The target is a DUF3795 domain-containing protein from an unclassified Desulfosporosinus.

Target sequence: MSTFNSDSYCGLYCGACDILMAYKHGYEEKIAPYLNVEPSQIKCHGCKSDTIFGDCNNCKIRSCAIIKNVEHCIHCDDFPCNNFHATLFSKEHSDKFPHVKIIPNNLEDIKNIGVEQWLKEQENKWKCPECQTDFSWYTPKCAKCGKDLDKTKDYNNL

Starting binder: SLEELLKELEEEFPEEKSEELEELLENYKKGKLTKEEFLEKLKEFASETAEFLNKNGFARSIAIRIFYFFEVVEDAVESS

Here is the predicted structure of the unmutated complex.
Amino acid sequence: MSTFNSDSYCGLYCGACDILMAYKHGYEEKIAPYLNVEPSQIKCHGCKSDTIFGDCNNCKIRSCAIIKNVEHCIHCDDFPCNNFHATLFSKEHSDKFPHVKIIPNNLEDIKNIGVEQWLKEQENKWKCPECQTDFSWYTPKCAKCGKDLDKTKDYNNL
Amino acid sequence: SLEELLKELEEEFPEEKSEELEELLENYKKGKLTKEEFLEKLKEFASETAEFLNKNGFARSIAIRIFYFFEVVEDAVESS
């Protein structure tokens, strides 16, 4: 059985993805109407896994990284490139998915401290400091204790 | 507190849905609805809100935040 893999190619931490969280914690039925998809479509173990949500399975960044055999875009000789920027940071895309604005800082961290240490830091970043419940990119408050967890201001600052 | 959570949820809400939420909250505060009746109506309202958000092209990030606010409110009511 495959396990969850929180690493990505583009610099997102898949462990904080709302799709992965819904699948991991079993709330596909509840969140599906908000995502405008069927509950059965909400399946993801991470973009480097064998079970990938349709949006990520069709991702041009993922396809390119696999073809070029790089673990992250920042490790590619051609980085930064038009495919990376056009895919992630067009106004149309980044308005819908503001969390992509985390990616440049994440890639810099991966470069400076390595992916293993970065993943450890990300796992802790996306846990409620009071009760250790994991949370996602768009979680405003901890479901268990009510603590303010809102990270969306970070997305606006880059 | 539950009242603070409900006000925060209302602030995230599309204006077009605010009146229905306000009426539901007022009925609960006045004791016109049991805890179970309020939760049932809140879940129906959440489902209707999800459809409204998608039909009117709200950003997915906004819809997801509203989903999580409903979950927090529901948990708070169940725990009260």

Every structure and outcome here is computed, with binding judged from modelled interfaces rather than measured.

The first design makes substitutions R60E and E71S in binder helix 4, and predicted binding is about unchanged. E60 still lies against target L35 and F97, but faces D55 with a like charge where arginine formed a salt bridge. S71 gives up the bridge to target K30. Neither ion pair appears essential, and the starting binder remains the running best.

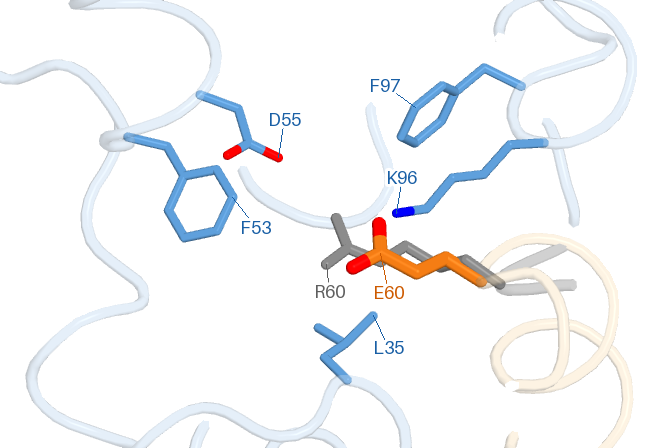
R60E near target L35, D55 and F97, with the old side chain gray, the new one orange and target residues blue. Here and below, any dashes link polar atoms that lie close in one sampled model; the discussion ignores those that don't recur across predictions.

F67M with E71Q is predicted to be tolerated, without displacing the running best. Methionine keeps the ring's contacts with target K30, I31 and Y34, losing Y27, while Q71 trades the K30 salt bridge for a hydrogen bond. A flexible nonpolar chain seems able to stand in for the ring.

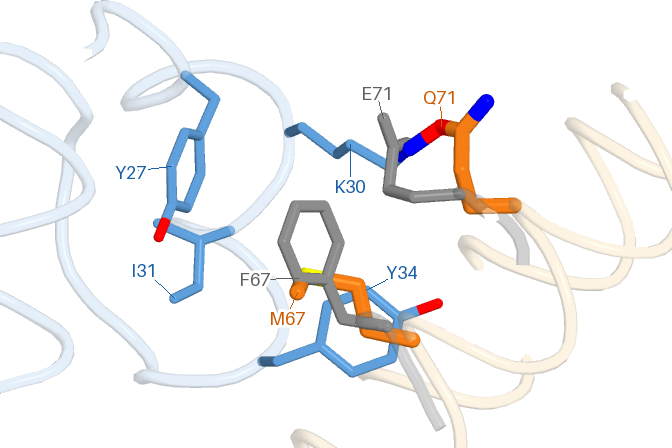
F67M and E71Q beside target Y27, K30, I31 and Y34.

The design with F67S and F70I underperforms in silico. Of the target residues that F67 covers, serine retains only Y34, and binder Y68 loses its hydrogen bond to target D18. Position 70 only grazes the target before and after, so the uncovered patch at 67 is the likelier cause.

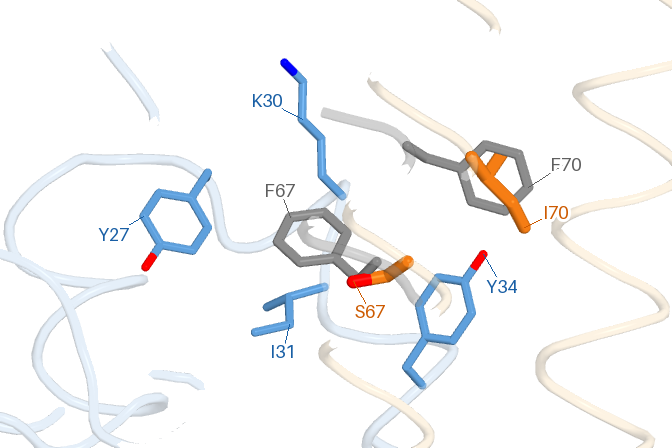
F67S and F70I with target Y27, K30, I31 and Y34.

With R60L and R65D, predicted binding is much weaker. L60 loses target D55 and L35 and settles against Y34, F97 and Y138, while D65 no longer reaches Y138. The binder shifts, and its L5 and E8 leave target K141. Since an earlier design tolerates losing the D55 bridge, that loss is unlikely to be the whole explanation.

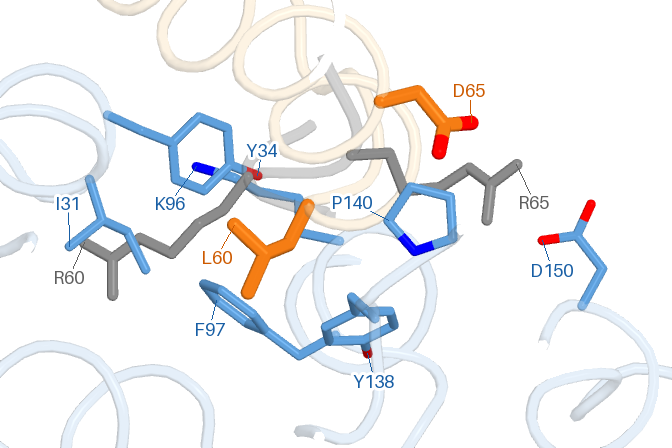
R60L and R65D among target Y34, F97, Y138 and P140.

Combining N54T, S61Y, I64D and F70Q is predicted to be severely damaging. The binder cannot be placed reliably, so its new contacts are unknown. In the running best, N54 hydrogen-bonds to the backbone of target P33, and I64 sits against D18, L35 and Y138. Putting a carboxylate in that largely nonpolar site, next to another acid, is a plausible but unisolated cause.

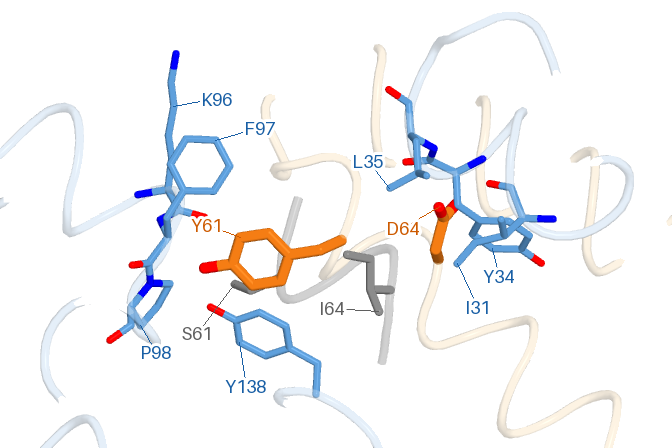
S61Y and I64D laid onto the earlier design's pose, near target L35, P98 and Y138.

A design carrying A50N, A63L, F67Y and Y68R is predicted to bind far worse. N50 adds hydrogen bonds to the target backbone at P33 and Y34, Y67 keeps the old ring's partners, and L63 only brushes Y34, which alanine contacted. R68 still bonds to target Y27 and S136 but loses D18 and Y138. The tyrosine's fit may matter, and the added hydrogen bonds evidently do not compensate for what is lost.

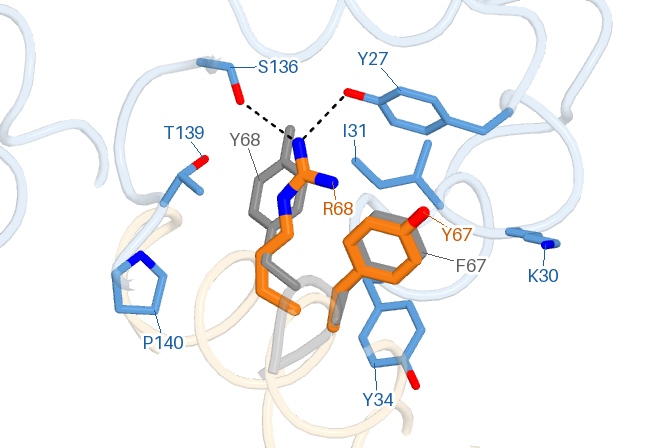
Y68R and F67Y beside target Y27, Y34, S136 and P140.

N54Q, I64L, R65Q and F69E together are computed to be strongly unfavorable. In helix 3, Q54 moves its backbone hydrogen bond from target P33 to Y34. L64 adds target I31 and Q65 keeps Y138, but E69 loses K141 despite its complementary charge. That stretch of the target may prefer a nonpolar face, though the substitutions cannot be separated.

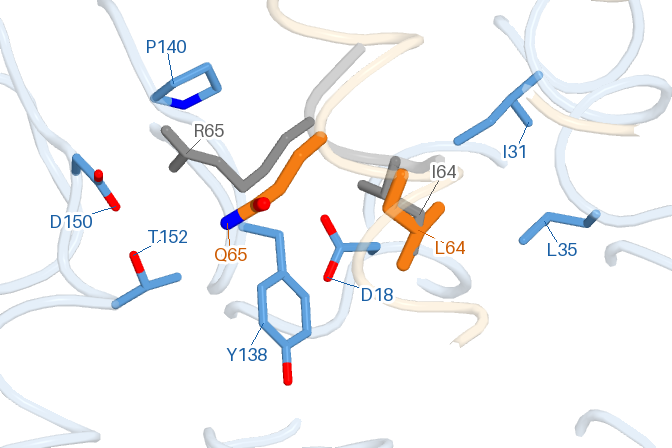
I64L and R65Q near target D18, I31, L35 and Y138.

Pairing I64L with F67M outperforms the running best in silico and replaces it. L64 keeps target D18, L35 and Y138 and extends to I31, while M67 retains all of the phenylalanine's partners. Leucine branches farther from the backbone than isoleucine and may fill this site better, although it is never tried alone. The previous design's drop therefore probably comes from its other substitutions.

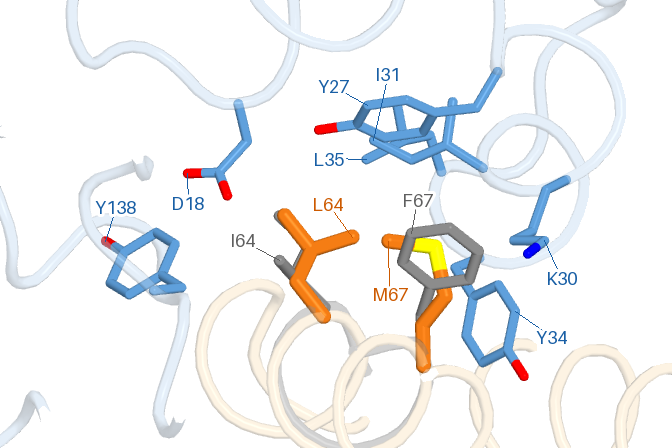
F67M and I64L against target Y27, I31, Y34, L35 and Y138.

Predicted binding is far weaker with A59S and M67L. S59, in the loop before helix 4, touches target K96 where alanine hardly met the target. L67 keeps target K30, I31 and Y34 but loses Y27. An earlier methionine variant also lacks Y27 without penalty, so these contacts do not explain the size of the drop.

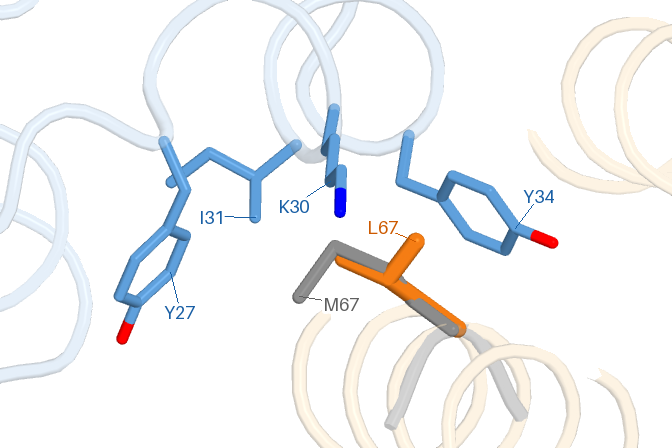
M67L beside target Y27, K30, I31 and Y34.

The set A46S, S61Y, A63K and E71M is predicted to be advantageous and becomes the running best. In helix 3, S46 adds hydrogen bonds to target K30 and Y34. Y61 extends serine's contacts with target P98 and Y138 to K96 and T152. K63 lies along target Y34 and bonds to its backbone, and M71 covers Y27 and K30; both positions previously made only glancing contact. L64 loses target L35, but broader coverage plausibly outweighs that, with the credit belonging to the group.

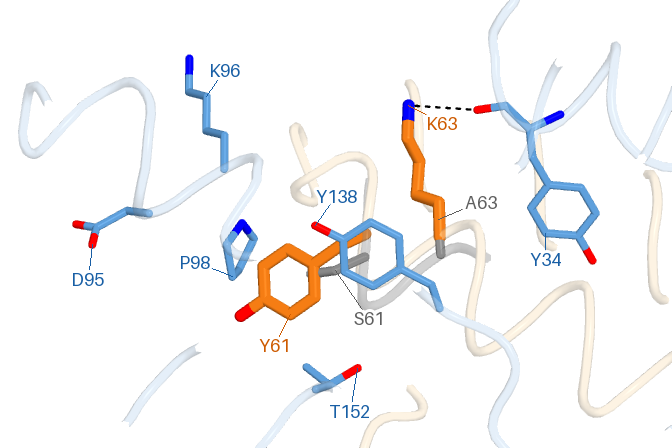
S61Y and A63K with target Y34, K96, P98, Y138 and T152.

The design with Y61M and Y68L is predicted to bind worse. M61 keeps only target P98 and Y138. L68 keeps only T139 and P140, giving up the hydrogen bonds to D18, Y27 and S136. The tyrosines' broad rings, and the hydroxyl at 68, seem to supply what aliphatic chains cannot.

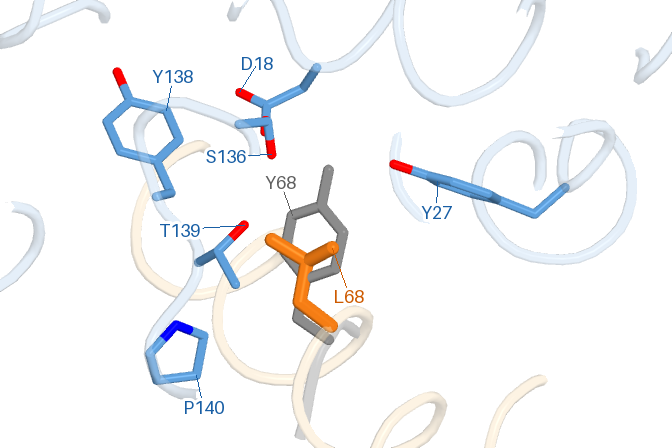
Y68L near target D18, Y27, S136, Y138, T139 and P140.

A50K plus F70Y heavily underperforms in silico. K50 meets target P33 and Y34 as alanine did, and position 70 remains peripheral. Nearby, binder S46 loses hydrogen bonds to target K30 and Y34, and M67 loses K30. A long side chain at 50 may crowd helix 3 away from the target, which would also fit the earlier asparagine result.

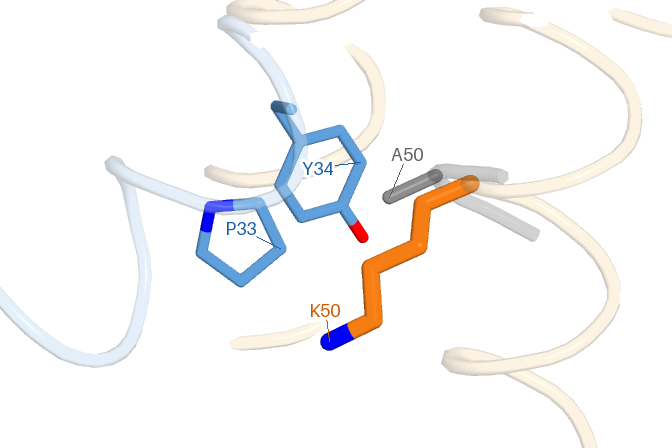
A50K against target P33 and Y34.

Predicted binding is stronger with E8D and F13L, and both are carried into the running best. In helix 1, the shorter D8 keeps the salt bridge to target K141 and now also nestles against it. Loop residue 13 has no lasting target contact in either form. Binder Y61 and R65 lose target T152, and R65 approaches the like-charged K153, so the contacts explain the gain only partly.

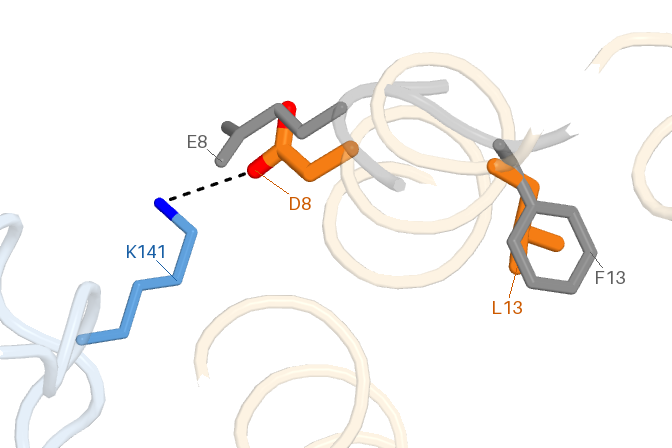
E8D and F13L with target K141.

L5I and E22Q are predicted to be tolerated, leaving the running best in place. I5 loses leucine's contact with target K141, and position 22, in helix 2, stays off the interface. The L5 contact appears dispensable.

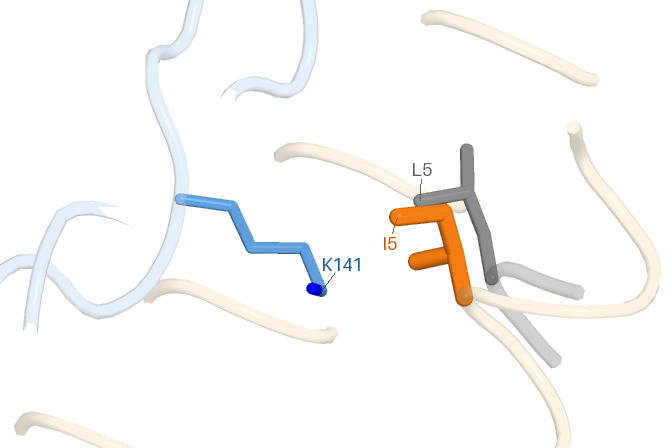
L5I near target K141.

Together, L5K, R60V, Y68W and E74K are computed to be unfavorable. K5 leaves target K141, and V60 loses F97 and D55, scarcely reaching L35. W68 lies along target T139, P140, K141 and A143 without any of tyrosine's hydrogen bonds. K74 turns a salt bridge with target K30 into a like-charge pairing. Any of these could contribute, but the loss at 68 echoes the leucine variant.

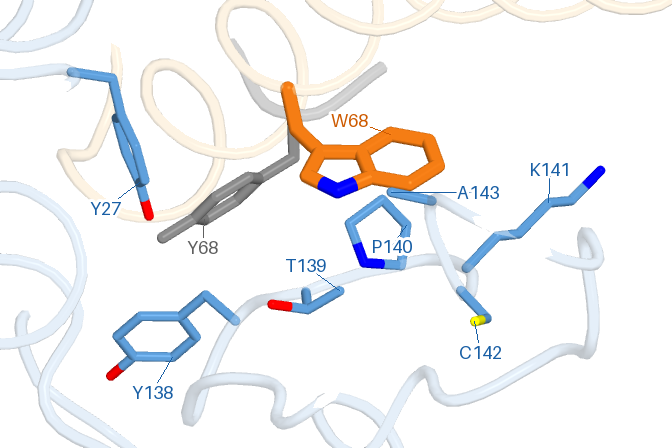
Y68W beside target Y27, Y138, T139, P140, K141 and A143.

With L5I and V72A, predicted binding again holds about level, and neither is kept. I5 lets go of target K141, and A72 drops valine's faint contacts with K141 and C142. Both positions seem to sit at the rim of the site.

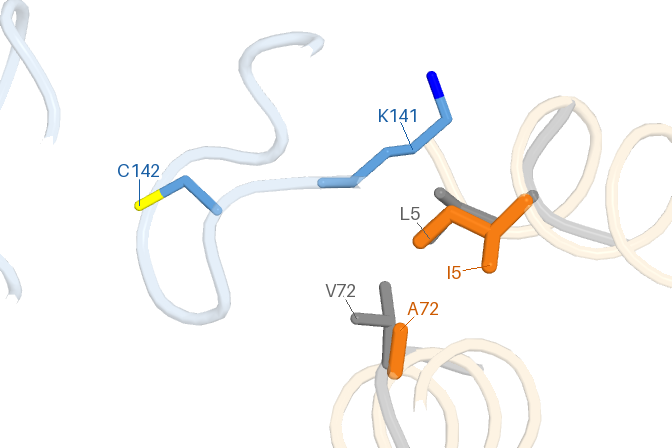
L5I and V72A near target K141 and C142.

The combination of L53G, K63R, R65M and F69H is predicted to be highly damaging, and no dependable placement of the binder emerges. In the running best, L53 and K63 both rest on target Y34, F69 covers P140 and K141, and R65 sits near K153. Glycine removes a nonpolar contact and may loosen helix 3, while histidine makes 69 more polar, but neither is tested alone.

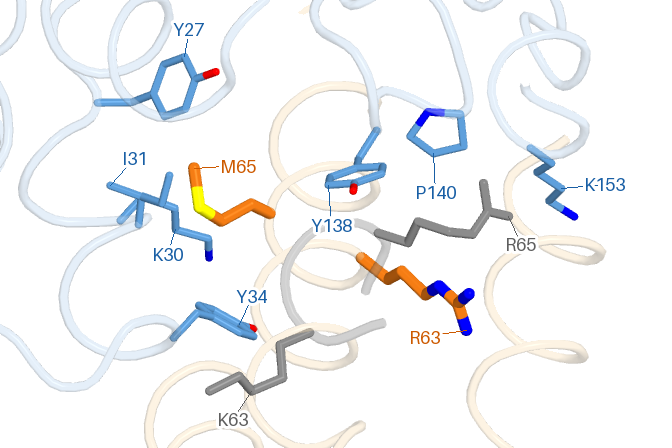
R65M and K63R laid onto the earlier design's pose, near target Y34, Y138 and K153.

The best design overall carries E8D, F13L, A46S, S61Y, A63K, I64L, F67M and E71M. It is predicted to bind far better than the starting binder, with a confidently modelled interface.

Final binder: SLEELLKDLEEELPEEKSEELEELLENYKKGKLTKEEFLEKLKEFSSETAEFLNKNGFARYIKLRIMYFFMVVEDAVESS

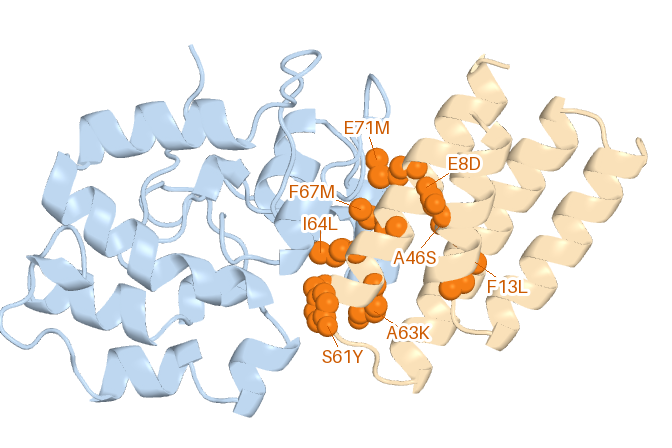
The whole final complex, with the target pale blue, the binder pale orange and side chains that differ from the start as orange spheres.

The predictions favor an interface carried by binder helix 4. They prefer tyrosine at 68, hydrogen-bonded to target D18, Y27 and S136, and leucine at 64 against D18, I31 and Y138. Methionine or phenylalanine suits 67, over target Y27, K30, I31 and Y34, and phenylalanine suits 69, over P140 and K141. Tyrosine at 61, lysine at 63 and methionine at 71 widen the coverage, favored as a group with serine at 46.

Helix 3 supports this by enclosing target P33 and Y34 with a small residue at 50, leucine at 53 and asparagine at 54. Aspartate at 8 pairs with target K141, whereas the salt bridges from 60 and 71 and the contacts from 5 and 72 appear optional. The computed results argue against replacing Y68 or R65, enlarging A50, or using serine or leucine at 67, aspartate at 64, polar residues at 69 or glycine at 53, though each warning rests on designs with several substitutions.